# Minibinder variants against a bacterial family 28 glycosyltransferase domain

A binder at this site had to cover exposed hydrophobic side chains while satisfying the charges and backbone groups beside them. The target, a bacterial glycosyl transferase family 28 C-terminal domain-containing protein, presented a partly nonpolar helical surface bordered by polar loops. All structures and outcomes described here were computed by prediction, and no binding was measured.

Target sequence: MIFVTVGVQLPFDRLIRTMDEWASTRRRRDVLAQVGASTYVPRSLETRPFLKADELETVLQDAELIVAHAGMGSIITALELCKPIFILPRRAALGEHRNDHQLATATRMAAQPNVTVADDEQSLVGMLDAFRPHQAAQGLASQASERLLTELTAFIQAPAGRGRPGARA

Starting 70-residue binder: LPPRRYTVPLRNPLSDDPDDIRRVRFIAQGGRLFGVAVDDADDNEDLLDAYRADPAFQRVLAAILADSAQ

The two are predicted to dock like this:
């Protein structure tokens, strides 16, 4: 099963249309797409506007491949789950984003072994056609220690300036 | 040094609700930041910019970069 996500706040019809056309012509029936605010209505994809956290976890565990916008949330999740991910960056010139931050993100993350960046729709289709589900995903290093997370949380919650009542008492 | 992942609860800097806490996820390696994600908001530039300007976020980032360099 292939999971497609565009996030939840911005449309990304170019990605959804590309995946719909690919699934239709390759007679794929195993593509689920979180389409967010996208307005294109696919014919060959199962879609959700969003997925709740528990359903999303189940879908991500079952996915053989994630295809996504170049959002860091999707990339970090794929790394955490050791899933291969194909990235199509939003482009400001196409009105898909206010700037090309996603292109910069894709460039920065392209060195990760489970991340493959598509330059355009034709490249994405070629990547999809070449995909073999047995590709191993590289695990990333451990999360921060429990103590560090506790100290960071306490640091964030500390009152700023003069608003620290009773701390010295 | 291998990449490290961090998840930190941080108050939403654009919200009046003190209970509006977001899961901010970082990936860092060797004292350098590779990326930041906030729950479902990784395509929300205004929220991401607000976090980058937030002193609490910057203090957390500094601690994460120092830890990732070890």
């Amino acid at each position: 099963m292939i999971f497609v996500t565009v996030g939840v706040q911005l449309p990304f019809d170019r990605l959804i249309r590309t995946m719909d056309e690919w699934a239709s012509t390759r007679r794929r029936r195993d593509v689920l797409a979180q389409v967010g605010a996208s307005t294109y209505v696919p014919r060959s994809l199962e879609t959700r506007p969003f997925l709740k956290a528990d359903e999303l976890e189940t879908v991500l565990q079952d996915a053989e491949l994630i295809v996504a916008h170049a959002g860091m949330g999707s990339i970090i999740t794929a790394l955490e789950l050791c899933k291969p991910i194909f990235i199509l960056p939003r482009r400001a010139a196409l009105g898909e984003h206010r700037n090309d931050h996603q292109l910069a993100t894709a460039t920065r993350m392209a060195a990760q072994p489970n991340v493959t960046v598509a330059d355009d729709e034709q490249s994405l289709v070629g990547m999809l056609d070449a995909f073999r589900p047995h590709q191993a995903a590289q695990g990333l290093a451990s999360q921060a220690s429990e103590r560090l997370l506790t100290e960071l949380t306490a640091f964030i919650q500390a009152p700023a300036g003069r608003g620290r009542p009773g701390a010295r008492a | 040094l291998p990449p490290r992942r961090y998840t930190v609860p941080l108050r939403n800097p654009l919200s009046d609700d003190p209970d509006d806490i977001r899961r901010v996820r970082f990936i860092a390696q060797g004292g350098r930041l590779f990326g930041v994600a906030v729950d479902d908001a990784d395509d929300n530039e205004d929220l991401l910019d607000a976090y980058r300007a937030d002193p609490a976020f910057q203090r957390v980032l500094a601690a994460i970069l120092a830890d990732s360099a070890q």

Initially, the binder's strands laid Ile27, Phe34 and Ala37 against target Ile76, Met109 and Met72, respectively, while binder Arg25 paired with target Glu80. The binder's acidic segment, Asp42 to Asp46, reached target Gly73 and the loops bearing Gln9 and Arg98. Each variant was made from and compared with the baseline, the best design up to that point.

## The acidic segment and neighboring strands

Predicted affinity after mutating arginine 4 to phenylalanine and aspartate 43 to leucine stood about level with the baseline. Binder Phe4 gained contact with target Ala141 and Ala144, whereas Leu43 gave up the aspartate's hydrogen bonds to the target backbone at Gln9 and Leu10. Gains and losses may have cancelled in the shifted pose, and neither mutation was kept.

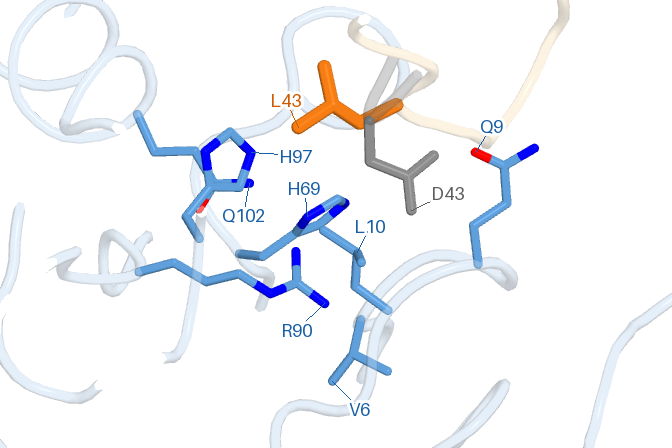
Aspartate 43 to leucine near target Gln9 and Leu10, with the old side chain gray, the new one orange and target residues blue. The close-ups each come from a single predicted structure, whose polar contacts are dashed; the text counts only contacts that most of the models share.

Mutating asparagine 44 to leucine and aspartate 67 to tyrosine made the modelled binder stick less tightly. Binder Asn44 had hydrogen-bonded to target Gln9, while Asp67 had no stable partner. The variant could not be placed reliably, so loss of the amide's bond was only a plausible cause.

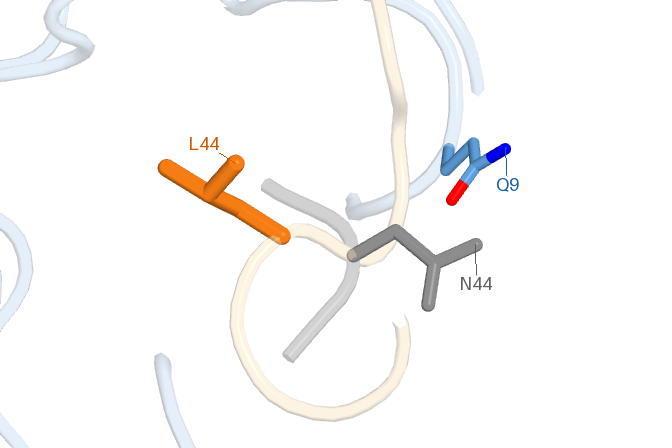
Asparagine 44 to leucine beside target Gln9, overlaid on the baseline pose.

For the variant with alanine 37 to methionine and aspartate 42 to tyrosine, computed affinity declined. Binder Ala37 had rested on target Met72, and Asp42 had lain against target Gly71 and Gly73, bonding to the latter's backbone. Such close approaches probably left little room for larger side chains, although the new arrangement was uncertain.

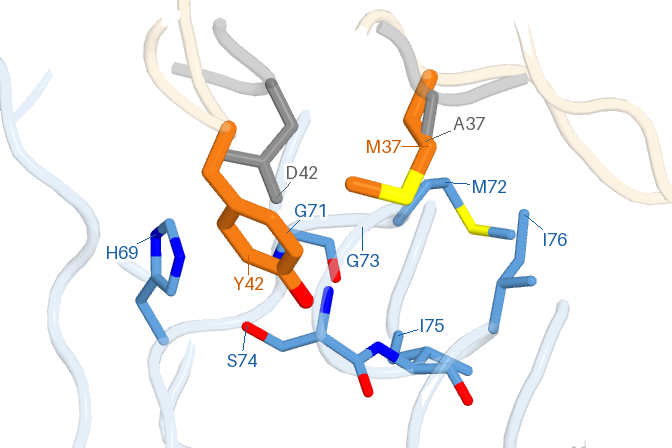
Alanine 37 to methionine and aspartate 42 to tyrosine near target Gly71, Met72 and Gly73, overlaid on the baseline pose.

With aspartate 40 changed to asparagine and aspartate 43 to phenylalanine, the binder was expected to bind less readily. Binder Asp40 had only grazed target Val8, but Asp43 had formed hydrogen bonds to the target backbone that a phenyl ring cannot make. No dependable binding geometry emerged to test that explanation.

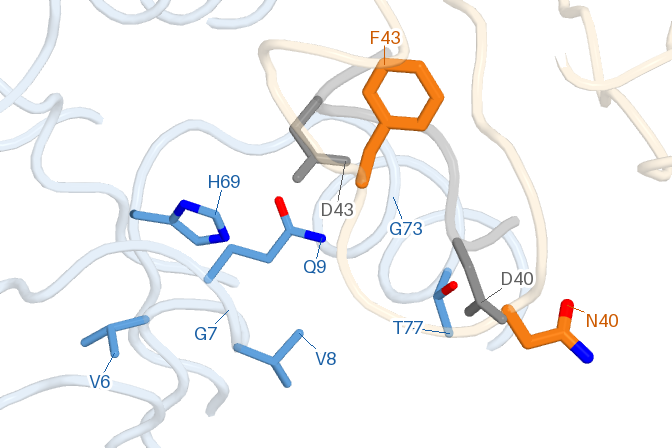
Aspartate 40 to asparagine and aspartate 43 to phenylalanine near target Val8 and Gln9.

Valine 8 to leucine with aspartate 42 to serine was predicted to roughly preserve affinity. Binder Leu8, on the first strand, settled against target Leu152 and Ile156, which valine had scarcely reached. Ser42, however, lost the hydrogen bond to target Gly73. Better packing may have offset the polar loss, and the baseline was retained.

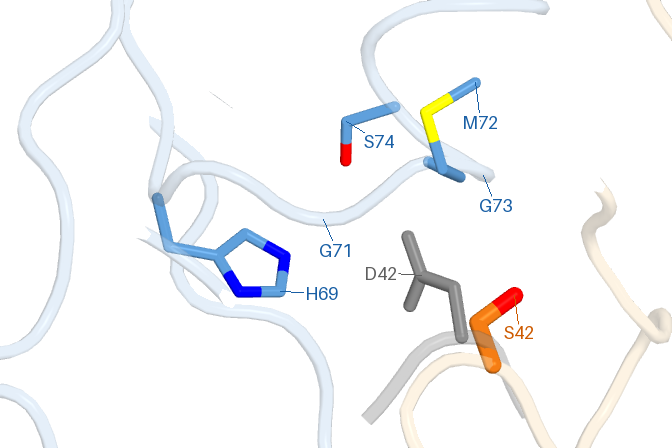
Aspartate 42 to serine near target Gly71, Gly73 and Ser74.

Computed affinity after mutating tyrosine 6 to phenylalanine and aspartate 43 to leucine fell below the baseline. Binder Tyr6 had leaned on target Leu148, and the variant's placement was unresolved. Because Leu43 had been tolerated alongside Phe4, either that earlier partner had compensated for the missing hydrogen bonds or removing the tyrosine hydroxyl carried its own cost.

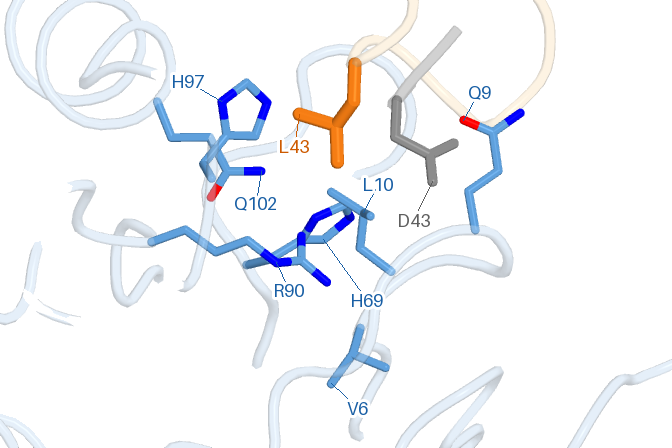
Aspartate 43 to leucine near target Gln9, Leu10 and His69.

Together, arginine 5 to glutamate, alanine 37 to serine and glutamate 45 to aspartate loosened predicted binding. Binder Arg5 had bonded to the backbone of target Ala141, Ala37 had touched target Met72, and Glu45 had engaged target His97, Arg98 and Asn99. Reversing a charge near target Glu80 may have been repulsive, but no trustworthy complex was obtained and the effects could not be separated.

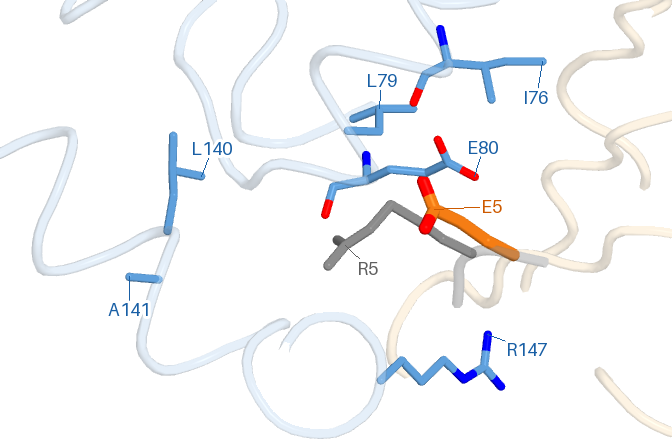
Arginine 5 to glutamate near target Glu80 and Ala141.

## The sheet and loop facing the target helices

For the variant with isoleucine 27 to leucine and phenylalanine 34 to leucine, predicted affinity improved greatly. Binder Ile27 had contacted only target Ile76, whereas Leu27, in a shifted pose, lay against target Met72, Ile76, Leu79 and Met109. Leucine branches farther from the backbone, which may have suited this nonpolar patch. Binder Leu34 kept the backbone hydrogen bond to target Arg108 and packed against that residue instead of Met109. Both mutations entered the baseline, their separate contributions unknown.

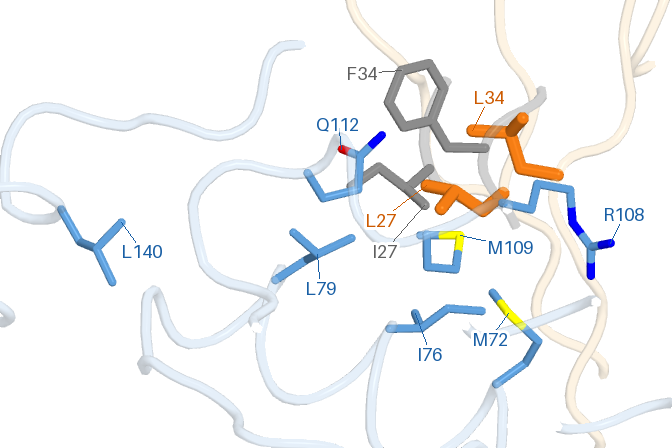
Isoleucine 27 and phenylalanine 34 to leucine near target Met72, Ile76, Leu79, Arg108 and Met109.

Carrying arginine 5 to asparagine and asparagine 44 to tyrosine, the modelled binder bound less readily. Binder Asn5 added a hydrogen bond to target Glu80, but Tyr44 merely brushed target Gln9, where asparagine had packed. Binder Asp43 also lost its hold on target Gly7 and Val8, suggesting that the bulky ring had unsettled the loop.

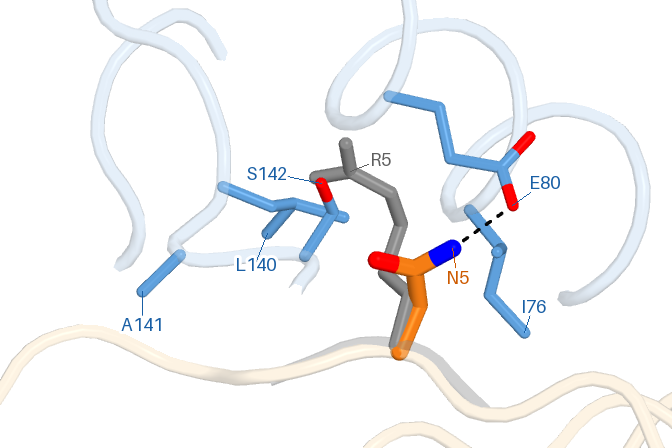
Arginine 5 to asparagine near target Ile76 and Glu80, with the old binder overlaid on the new pose.

Leucine 27 to glycine with aspartate 42 to isoleucine was predicted to reduce affinity sharply. Glycine removed the binder side chain covering the nonpolar patch. Isoleucine removed a carboxylate that, in this baseline, hydrogen-bonded to target His69, Gly73 and Ser74. Either loss could have been responsible, and the variant found no well-defined position.

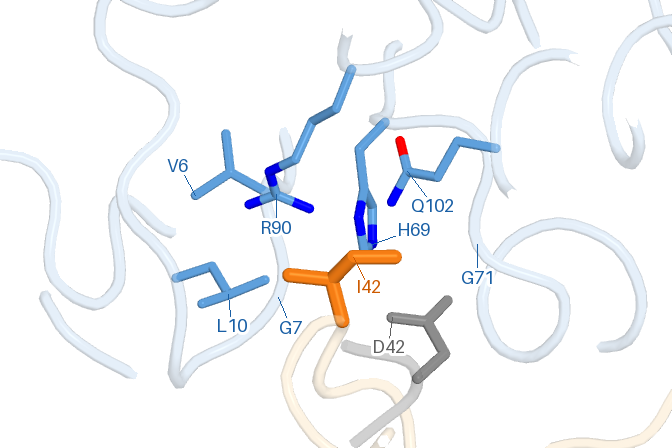
Aspartate 42 to isoleucine near target His69 and Gly71, overlaid on the baseline pose.

Expected affinity after mutating alanine 37 to phenylalanine and alanine 66 to tryptophan stood far below the baseline. Binder Ala37 had fitted against target Met72, while Ala66, on the second helix, had hardly met target Arg164. Crowding by either aromatic ring was plausible, but the complex was too uncertain to show it.

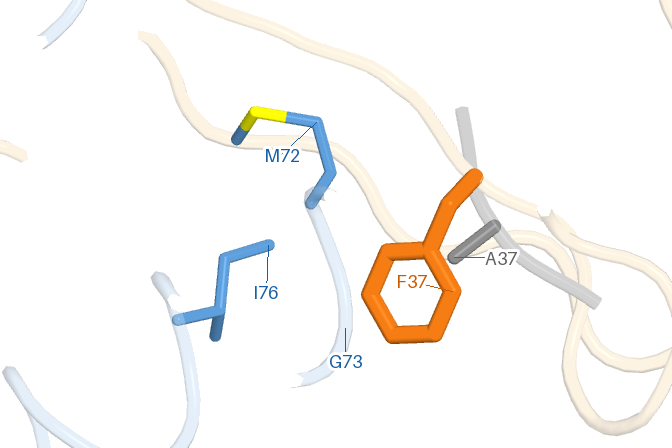
Alanine 37 to phenylalanine near target Met72, Gly73 and Ile76.

Arginine 5 to valine, leucine 34 to phenylalanine and alanine 63 to leucine left the modelled binder sticking about as tightly as before. Binder Val5 contacted target Ile76, Glu80 and Leu140, Phe34 regained target Met109, and Leu63 reached target Leu152. However, the pose shifted and binder Asp43 lost its bonds to the backbone of target Val8 and Gln9, perhaps cancelling the added packing. These mutations were not adopted.

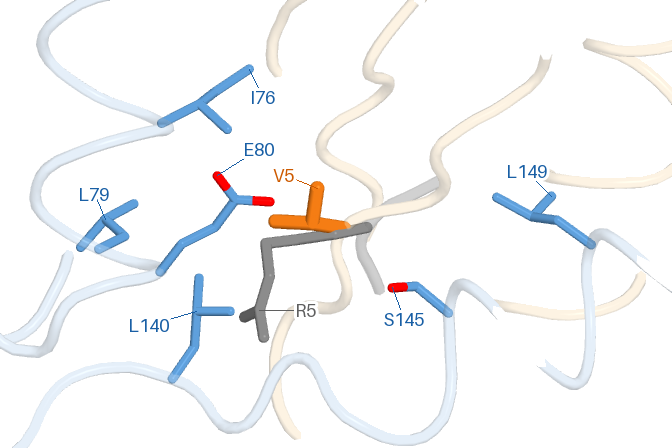
Arginine 5 to valine near target Ile76, Glu80 and Leu140.

For the variant with proline 3 to alanine, arginine 5 to valine and valine 36 to phenylalanine, computed affinity improved. Binder Val5 lay against target Ile76 as well as Glu80, possibly extending the nonpolar interface. Ala3, like the proline, only skimmed target Gln112, and Phe36 lightly touched target Met72 and Ile76. The pose moved, and no single mutation could be credited. All three were carried forward.

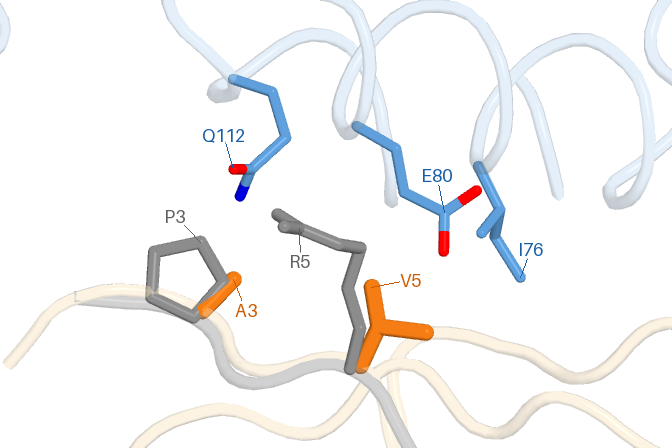
Arginine 5 to valine and proline 3 to alanine near target Ile76, Glu80 and Gln112, with the old binder overlaid on the new pose.

With valine 5 changed to arginine, alanine 37 to tyrosine and aspartate 43 to glutamine, the binder was predicted to bind far less readily. Binder Arg5 formed a salt bridge with target Glu80 but left Ile76. Tyr37 met target Gly73 instead of Met72, and Gln43 bonded to the target backbone at Gln9 but no longer at Val8 or Leu10. Binder Arg25 and Leu27 also lost some packing, as might happen if the tyrosine wedged the sheet away.

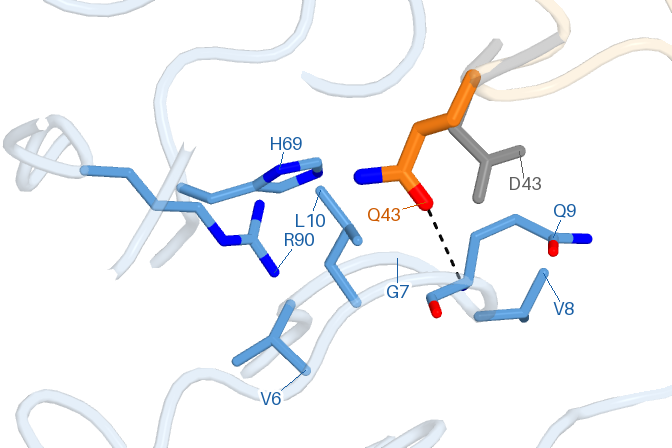
Aspartate 43 to glutamine near target Val8, Gln9 and Leu10, with the old binder overlaid on the new pose.

## The binder helices and nearby strand positions

Glutamine 29 to serine, glutamate 45 to aspartate and alanine 56 to glutamate were together predicted to leave affinity about unchanged. Binder Asp45, on the first helix, retained the hydrogen bond to target His97 and the salt bridge to Arg98, so the shorter acid apparently sufficed here. Ser29 lost only a glancing contact with target Gln112, and binder position 56 remained unengaged. The baseline stayed as it was.

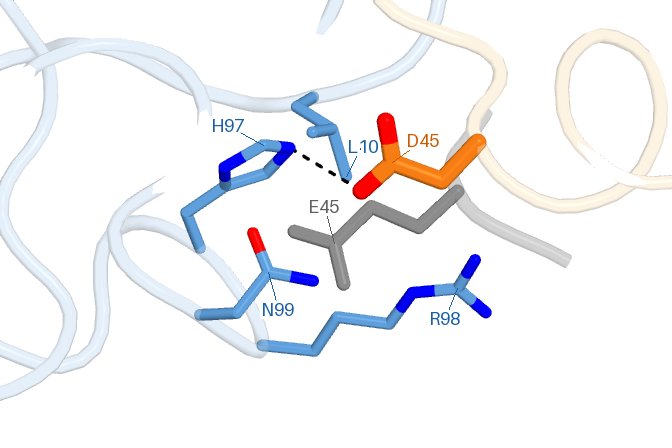
Glutamate 45 to aspartate near target His97, Arg98 and Asn99.

Predicted affinity after mutating arginine 11 to proline and leucine 48 to lysine stood above the baseline. Neither binder position had made a lasting target contact, and afterwards Lys48 only grazed target Met72. The shifted pose even lost interactions, including the salt bridge from binder Glu45 to target Arg98. The contacts did not explain the gain. Both mutations were kept.

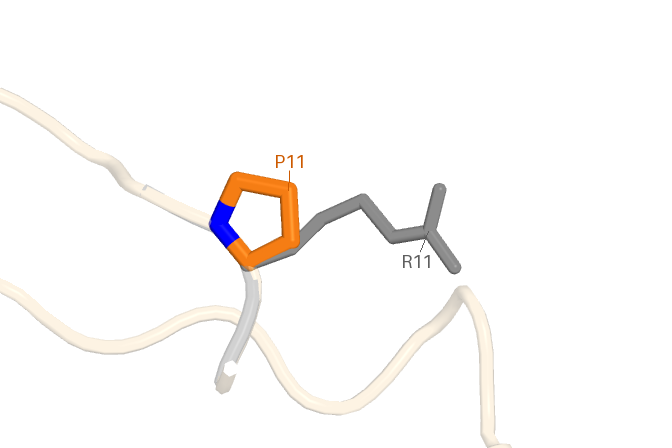
Arginine 11 to proline, with the old binder overlaid on the new pose and no target residue near enough to draw.

Mutating alanine 37 to serine and aspartate 67 to alanine made the modelled binder stick less tightly. Binder Ser37 still rested on target Met72, and binder position 67 had no steady partner before or after. A hydroxyl against a nonpolar side chain may have been unfavorable, although the pose also moved and neither mutation was tested alone.

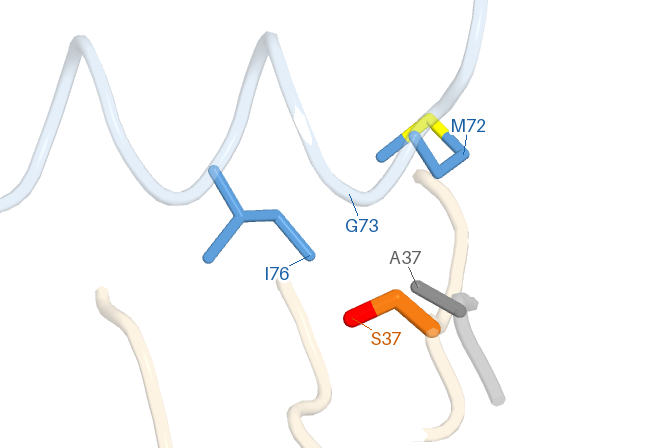
Alanine 37 to serine near target Met72, Gly73 and Ile76.

## The interface as a whole

The best design combined proline 3 to alanine, arginine 5 to valine, arginine 11 to proline, isoleucine 27 to leucine, phenylalanine 34 to leucine, valine 36 to phenylalanine and leucine 48 to lysine. Its predicted binding was far better than that of the starting design, and its interface was modelled with confidence.

Final sequence: LPARVYTVPLPNPLSDDPDDIRRVRFLAQGGRLLGFAVDDADDNEDLKDAYRADPAFQRVLAAILADSAQ

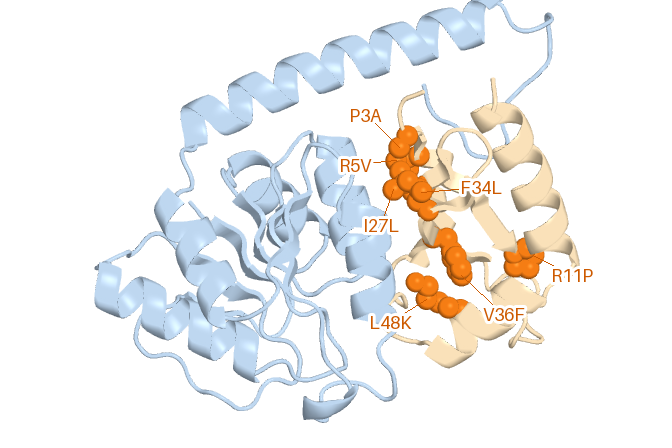
The final complex, with the target pale blue, the binder pale orange and side chains differing from the start as orange spheres.

The predictions favored compact aliphatic side chains facing the target helices: binder Leu27 against target Met72, Ile76, Leu79 and Met109, Val5 against target Ile76 and Glu80, and Ala37 against target Met72. Binder position 34 bonded to target Arg108 through its backbone as either leucine or phenylalanine. Binder Arg25, never varied, supplied polar links to target Gly73, Thr77 and Glu80.

Beside this patch, the predictions favored short acids. Binder Asp42 and Asp43 bonded to the target backbone at Gly73 and at Val8 and Gln9, respectively, and binder Asp46 paired with target Arg98. Either acid at binder position 45 could contact target His97. Variants replacing Asp42, Asp43 or Asn44 never improved predicted binding, and every variant with a larger or more polar residue at position 37 fared worse. Although these mutations always came with others, the predictions argued against enlarging Ala37 or trading the loop's hydrogen bonds for hydrophobic bulk.